Minibinder design against an Acinetobacter phage gp6-like protein

The target is a phage gp6-like head-tail connector protein from Acinetobacter, possibly one domain of it. Its binding site combines helices and loops, and the binder is a 94-residue miniprotein. Nothing here is measured: the structures are predicted, and each outcome comes from comparing those predictions.

Target sequence: MSVLTISEAKSHQKIDDDDDSEILSKLESAELMAARFMGRYFYANEADKNAGLEEVANILNEAKTKANQFEENARNANDQEEREFYMNQAKQILYESRTEASMRINGVVINPVIRAGVLLTFGFLYETREATAELPVSAENTLFPFRINLGV

Starting binder: DELKEYAEEVVEELKKNLKDYKLLALAVLPGPKNSKIYSINARAKDPSSGREYYMNFAIRQVGEGRFRMVAVKSYDPNGEEFAEKAVDAVRAMQ

Predicted starting complex, target first:
């Protein structure tokens, strides 16, 4: 599911006759790329934002449970390489869960500027047909006001 | 005026989200086929580096409820002069 509609995406790129599932896939990718750039998920309305916040505890608890299982596997490992593998898996799960929690905690209701940034990203993905993780400069400039956790 | 309301909403979002925000100019320029382009020129501070930068947004209406927007960002001390780049880009969008 996407926050922006397929109709908006089609209008932006003047798409008349194309596969809606492919358009939706690229739109969802553009939304995720924009969200990861900002460090925050964006939502259609306050109710959706609040629903996202309510998921945070479950996200962290499930990650803790999985990490504890990997830590137990590490304690039962036969050699140091196997032990390090399981410990790294536990670390990765916890890191990913903290990122997912943070993005919901810092969530934002969509506005015209975020909408424009997402549509610029979608247009780039639709026109270039490249598998890339980087936003076009035009989208980065547009989304920059909403970016958090820019680092030191 | 639908474009004016859209541009005012953009200005409010920038004011709410940019550190040390200062609006330098809000201009209405001619666009294609007797249309209008709103040009928003602002200055702000990058919270990660402490560097001052310029943001230039250009907005054009392409149909009922349909808009195009482009932003140019620059850390150049003369960054206000880059407003025309955003305007030129949005003028070319269809």
């Amino acid at each position: 599911m996407s926050v922006l509609t397929i109709s908006e995406a089609k209008s932006h790129q003047k798409i008349d006759d194309d596969d809606d599932s492919e358009i939706l896939s690229k739109l969802e990718s553009a939304e995720l790329m924009a969200a990861r750039f900002m460090g925050r998920y964006f939502y259609a309305n306050e109710a959706d934002k609040n629903a996202g916040l309510e998921e945070v505890a479950n996200i962290l608890n499930e990650a803790k449970t999985k990490a504890n299982q990997f830590e137990e596997n590490a304690r039962n490992a036969n050699d140091q390489e196997e032990r390090e593998f399981y410990m790294n898996q536990a670390k990765q799960i916890l890191y990913e869960s903290r990122t997912e929690a943070s993005m919901r905690i810092n969530g934002v209701v969509i506005n015209p500027v975020i909408r424009a940034g997402v549509l610029l990203t979608f247009g780039f993905l639709y026109e270039t047909r490249e598998a890339t993780a980087e936003l076009p400069v035009s989208a980065e400039n547009t989304l920059f006001p909403f970016r958090i956790n820019l680092g030191v | 005026d639908e474009l004016k309301e859209y541009a005012e909403e953009v200005v409010e979002e920038l004011k709410k989200n940019l550190k040390d925000y200062k609006l330098l100019a809000l201009a209405v320029l001619p666009g294609p086929k007797n249309s209008k382009i709103y040009s928003i020129n602002a200055r702000a501070k990058d919270p990660s580096s402490g560097r001052e930068y310029y943001m230039n947004f250009a907005i054009r209406q392409v149909g009922e409820g349909r808009f195009r927007m482009v932003a140019v960002k620059s850390y150049d001390p003369n960054g206000e002069e880059f407003a025309e780049k955003a305007v030129d880009a949005v003028r070319a969008m269809q």

At the start, the binder's first helix lies against target Asn111, Pro112, Val113, Pro145 and Phe146. Its third and fourth strands meet target Ser11, His12, Val113, Ala116, Asn141, Thr142, Phe144 and Pro145. Mutations are always in the binder, and each design is built on and compared with the best design so far.

D46L/M69I ranks worse. On strand 2, Leu46 packs against target Phe144, Leu150 and Val152, whereas the aspartate only grazed Phe144. On strand 4, Ile69 keeps methionine's contact with target Ala116 but not Val113. Binder Arg68 also loses its hydrogen bond to the backbone of target Ser11. The added hydrophobic contact apparently does not cover the losses.

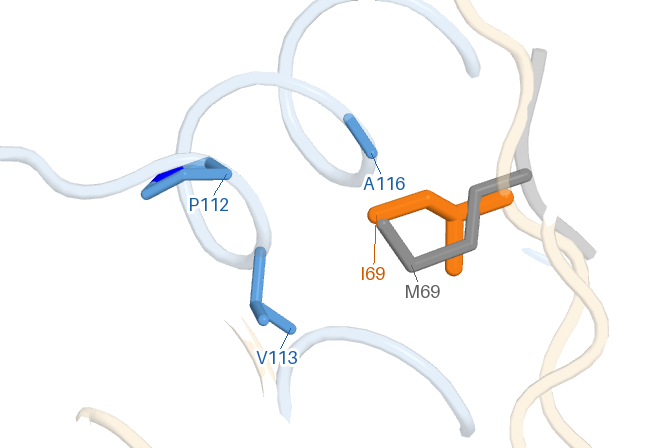
M69I near target Pro112, Val113 and Ala116, with the old side chain gray, the new one orange and the target's residues blue. Dashes in these pictures mark polar contacts in a single prediction; the text counts only contacts that most of the models share.

With L14F/Y53E, predicted binding is greatly reduced. Leu14 in the first helix rested on target Pro145, and Tyr53 on strand 3 against target Phe144. The variant cannot be placed with confidence, so crowding by phenylalanine and a charge beside a hydrophobic ring are only possible explanations.

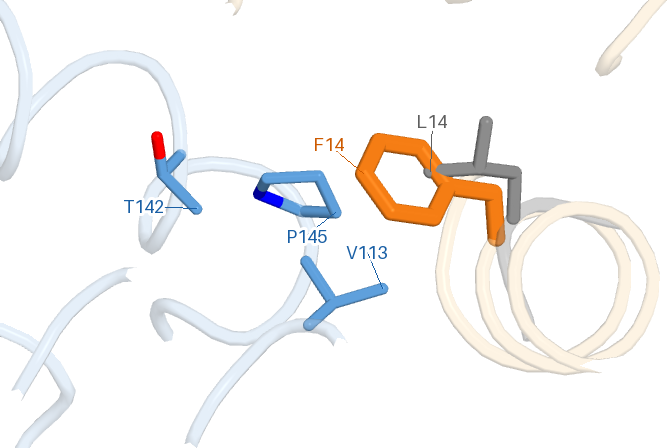
L14F overlaid on the earlier pose, beside target Val113, Thr142 and Pro145.

E13D/P47G is strongly disfavored by the calculation. Aspartate, one carbon shorter than glutamate, still touches target Asn111 from the first helix but no longer hydrogen bonds to it. Gly47 only brushes target Asn149, and it may loosen a loop that proline held rigid.

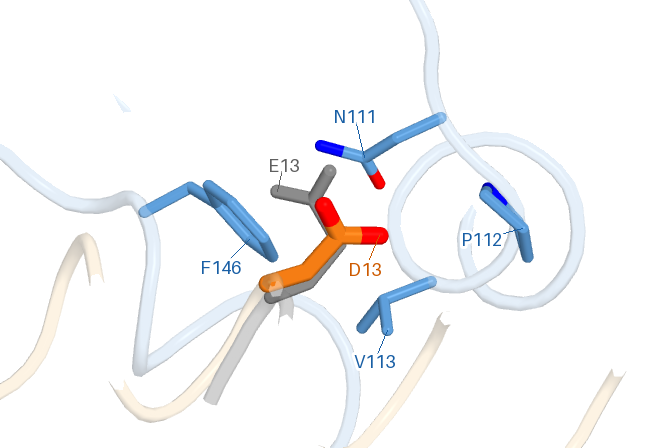
E13D with target Asn111, Pro112 and Val113.

F57Y/K73P ranks better. On strand 3, Tyr57 keeps phenylalanine's packing on target Val113 and Thr142, adds Pro145, and hydrogen bonds to the Thr142 backbone. In a loop, Pro73 touches target Asn141 and Phe144 as lysine did. The new hydroxyl is a plausible source of the gain, which comes even though binder Glu13 and Arg68 lose their earlier hydrogen bonds to target Asn111 and Ser11. Both mutations are kept.

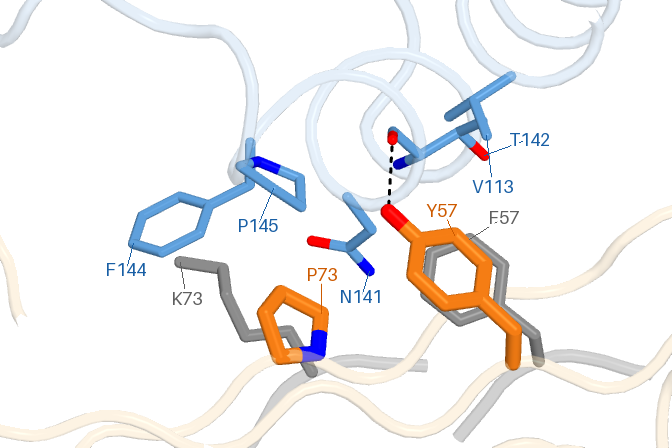
F57Y/K73P among target Val113, Asn141, Thr142, Phe144 and Pro145.

Predicted binding is improved with P47N/S48I. This binder loop had hardly engaged the target. Now Asn47 hydrogen bonds to the backbone of target Pro145 and Arg147, which proline has no donor to do, and Ile48 packs on target Arg147 and Ile148. Binder Asp46 gains a salt bridge to target Arg147, and binder Glu13 recovers its hydrogen bond. The pair is carried forward.

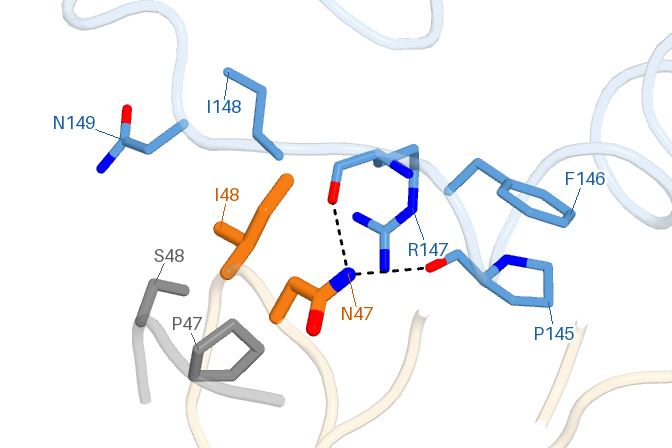
P47N/S48I along target Pro145, Arg147, Ile148 and Asn149.

E13Y/M93F is less likely to bind, by the model. Tyr13 spreads over target Asn111 and Pro112 but gives up the hydrogen bond, and binder Leu14 loses contact with target Pro145. Loop residue 93 only skims target Leu120 with either side chain, so the cost may lie in the first helix.

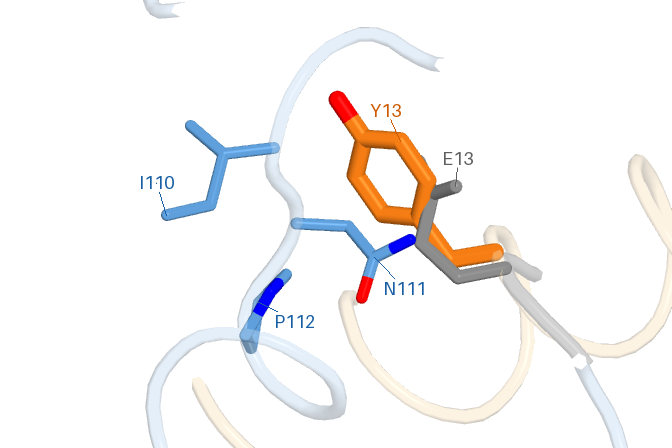
E13Y beside target Ile110, Asn111 and Pro112.

L14I/D46N has a large negative predicted effect. The binder shifts: Ile14 meets target Val113 instead of Pro145 and Phe146, and binder Tyr6 and Glu9 leave target Pro112. Neutral Asn46 trades the salt bridge for hydrogen bonds to the backbone of target Pro145 and Arg147. Either the lost charge or isoleucine's different branching could have unseated the helix.

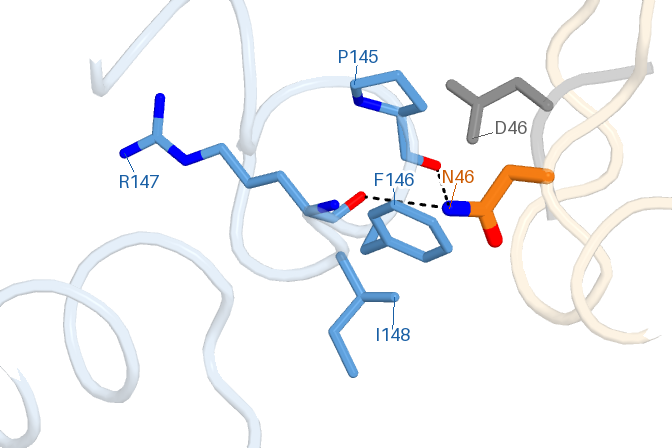
D46N near target Pro145, Arg147 and Ile148, with the old binder overlaid on the new pose.

E9F/N47D ranks far worse, and no reliable pose emerges. Glu9 in the first helix had packed on target Pro112. Aspartate at 47 lacks asparagine's amide donor and could repel the target's backbone carbonyls, but the new phenylalanine may also be responsible.

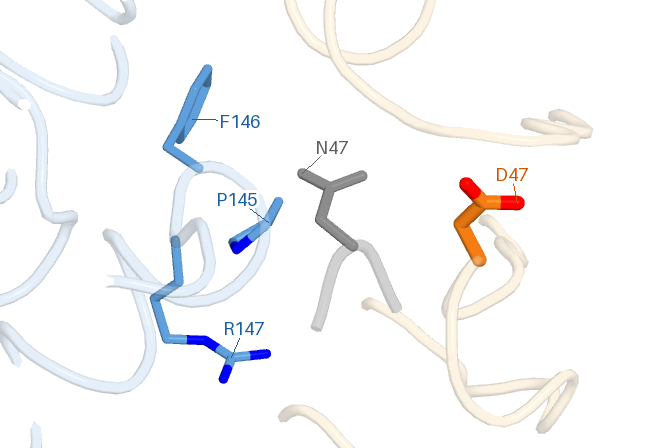
N47D overlaid on the earlier pose, next to target Pro145, Phe146 and Arg147.

The calculation disfavors Y6F/N47W. Phe6 in the first helix sits on target Pro112 just as tyrosine did. Trp47 packs on target Ile148 but gives up asparagine's backbone hydrogen bonds, while binder Glu13 loses its bond to target Asn111 and binder Leu14 leaves target Pro145. Bulk seems a poor substitute for the amide at 47.

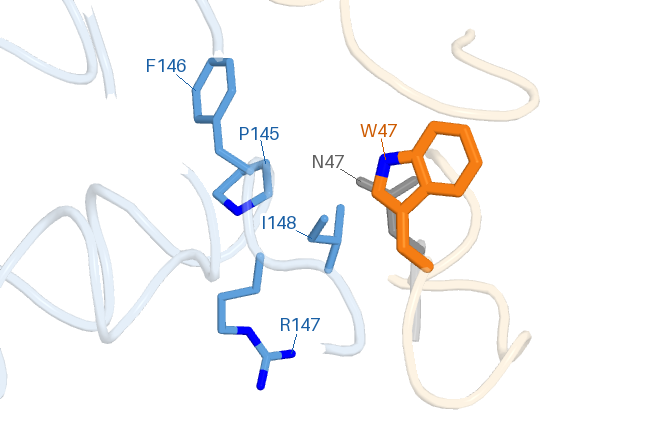
N47W against target Pro145, Arg147 and Ile148.

L18A/R66E/M69I is more likely to bind, by the model. On strand 4, Arg66 sat near the like charge of target Lys14. Glu66 removes that repulsion and hydrogen bonds to target Ser11, although binder Arg68 now lies near the lysine. Loop residue Ala18 largely withdraws from target Pro145, and Ile69 again keeps Ala116 but not Val113. Since M69I also appeared in a poorer design, the charge reversal is the more appealing explanation, though it is not tested alone. All three are kept.

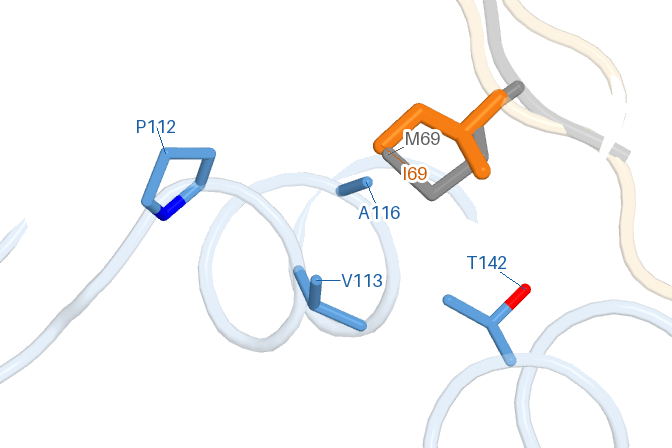
M69I with target Pro112, Val113, Ala116 and Thr142.

Predicted binding is essentially unchanged with N17I/A71S. In the first helix, Ile17 swaps asparagine's hydrogen bond to target Arg40 for packing on it, keeps Phe146 and adds Pro145. On strand 4, Ser71 hydrogen bonds to target Asn141, as alanine did through its backbone, and also touches Thr142. Binder Glu13 loses its hydrogen bond. Gains and losses seem to cancel, and neither mutation is kept.

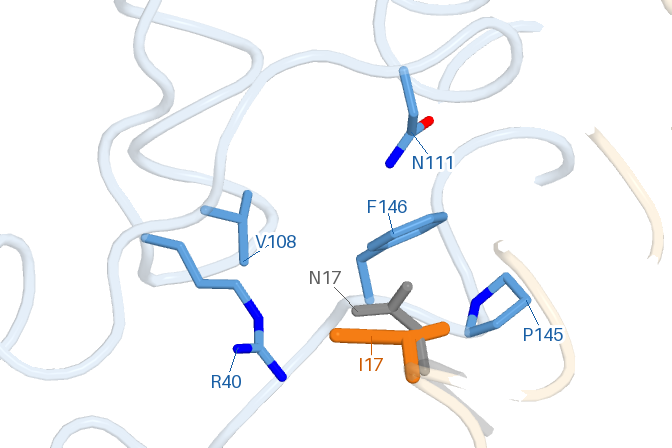
N17I among target Arg40, Pro145 and Phe146.

Y53W/A71Q ranks about the same. Trp53 preserves the aromatic contact with target Phe144 and extends to Pro145, while Gln71 keeps a hydrogen bond and packing with target Asn141. The larger side chains appear to be tolerated without adding much, so the best design so far stands.

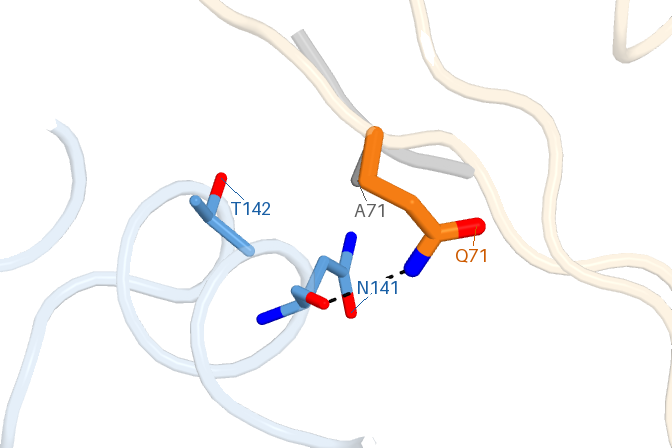
A71Q beside target Asn141 and Thr142.

For E66T/R68A, the predicted effect is negative. Neither short side chain stays in touch with the target, so the hydrogen bond to target Ser11 and the packing on His12 both go. Relieving the repulsion between binder Arg68 and target Lys14 apparently does not compensate.

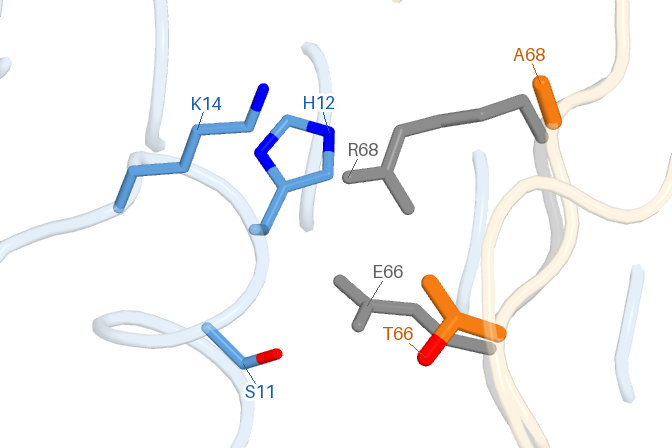
E66T/R68A facing target Ser11, His12 and Lys14.

V10I/A18D/R68Q is much less likely to bind, by the model. It enlarges a helix residue that sat on target Val113, puts a charge near target Pro145, and replaces the arginine on target His12. The resulting pose is too uncertain to show which change matters.

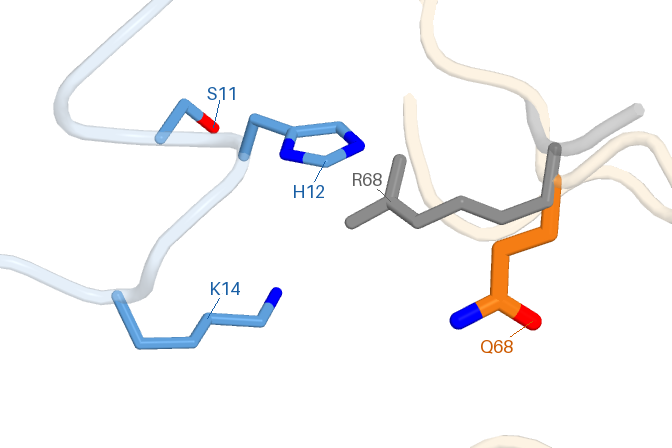
R68Q overlaid on the earlier pose, near target Ser11, His12 and Lys14.

N17R/A18S also ranks far worse, with no dependable placement. Arginine would bring a positive charge to where Asn17 hydrogen bonded to target Arg40, and serine a polar group near target Pro145. Repulsion between the arginines is a reasonable but unconfirmed cause.

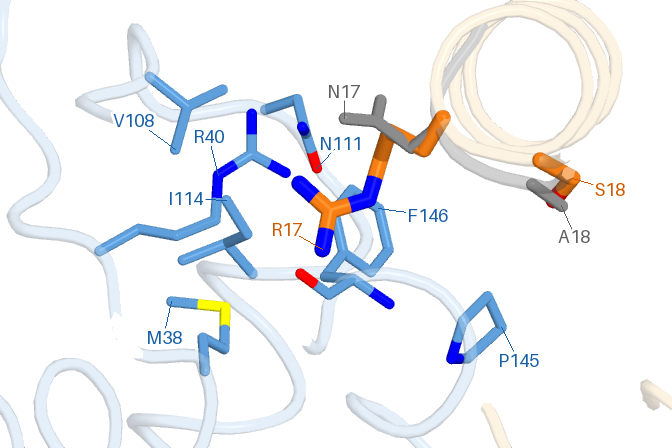
N17R/A18S overlaid on the earlier pose, near target Arg40, Pro145 and Phe146.

Y53E/E66Y sharply reduces predicted binding. Glu53 still touches target Phe144, but with an acidic chain in place of a ring, and Tyr66 packs on target Ser11 without hydrogen bonding. The binder's loop loosens too: Asn47 loses its bond to target Pro145, and Ile48 leaves target Ile148.

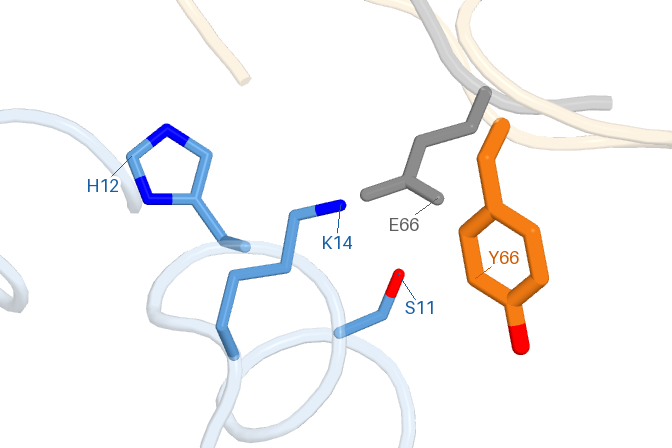
E66Y with target Ser11, His12 and Lys14.

The calculation strongly disfavors E13A/Y53A. The alanines still touch target Asn111 and Phe144, but the hydrogen bond at 13 is gone, as is that from binder Asn17 to target Arg40. The loop loses the same contacts as with Y53E/E66Y, suggesting that a ring at 53 helps support it.

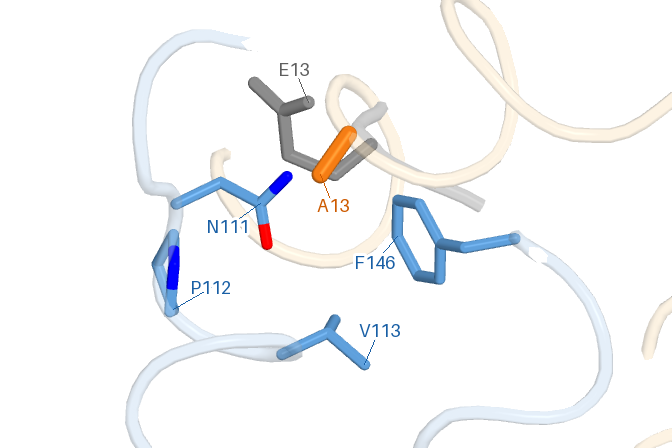
E13A near target Asn111, Pro112 and Val113.

E13M/I48E has a strongly negative predicted effect. Met13 packs on target Asn111 without a hydrogen bond. Glu48 barely reaches target Asn149 and abandons Arg147 and Ile148, despite the arginine's opposite charge, and binder Asn47 loses its bond to target Pro145. Hydrophobic packing seems to serve this loop better than charge.

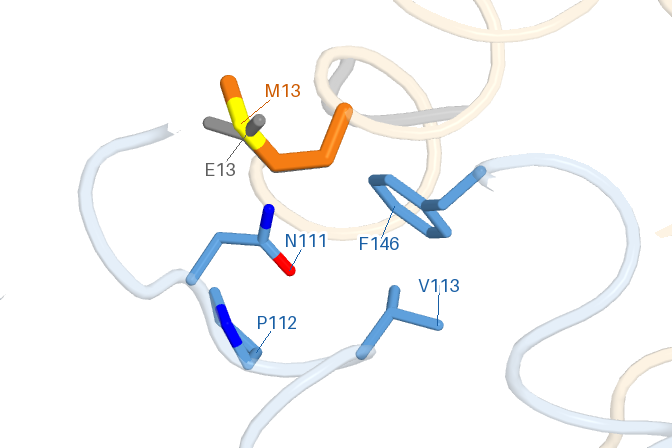
E13M beside target Asn111, Pro112 and Val113.

The best design overall carries L18A/P47N/S48I/F57Y/R66E/M69I/K73P. It ranks far better than the start, and its interface is predicted with confidence.

Final binder: DELKEYAEEVVEELKKNAKDYKLLALAVLPGPKNSKIYSINARAKDNISGREYYMNYAIRQVGEGEFRIVAVPSYDPNGEEFAEKAVDAVRAMQ

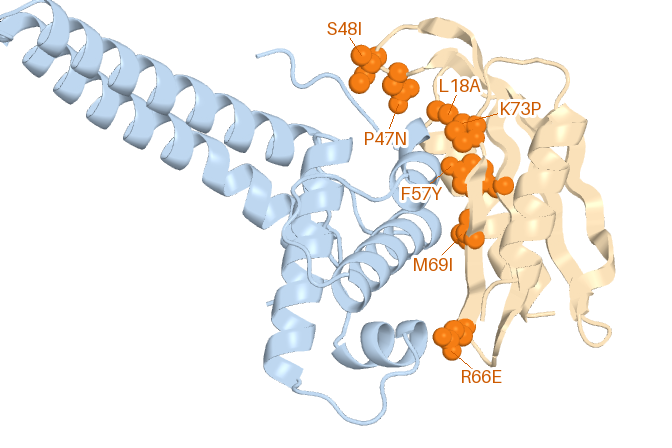
The final complex, with the target pale blue, the binder pale orange and side chains that differ from the start as orange spheres.

Every design changes several residues, so preferences at single positions are inferences. The predictions favor a binder that pairs hydrophobic packing with hydrogen bonds to the target's backbone from Thr142 to Arg147. That means an amide at binder position 47, a hydrophobic side chain at 48, tyrosine at 57 and an aromatic ring at 53 against target Phe144. In the first helix they favor keeping Leu14 on target Pro145 and Glu13 at target Asn111, although that hydrogen bond comes and goes. Near target Ser11, His12 and Lys14, they favor glutamate at 66 with a long side chain at 68. Position 71 accepts alanine, serine or glutamine.

The predictions argue against acidic residues at binder positions 47, 48 and 53, replacing Glu13 or Leu14, and shortening 66 and 68 together. With less certainty, they also argue against arginine at 17 and polar side chains at 18.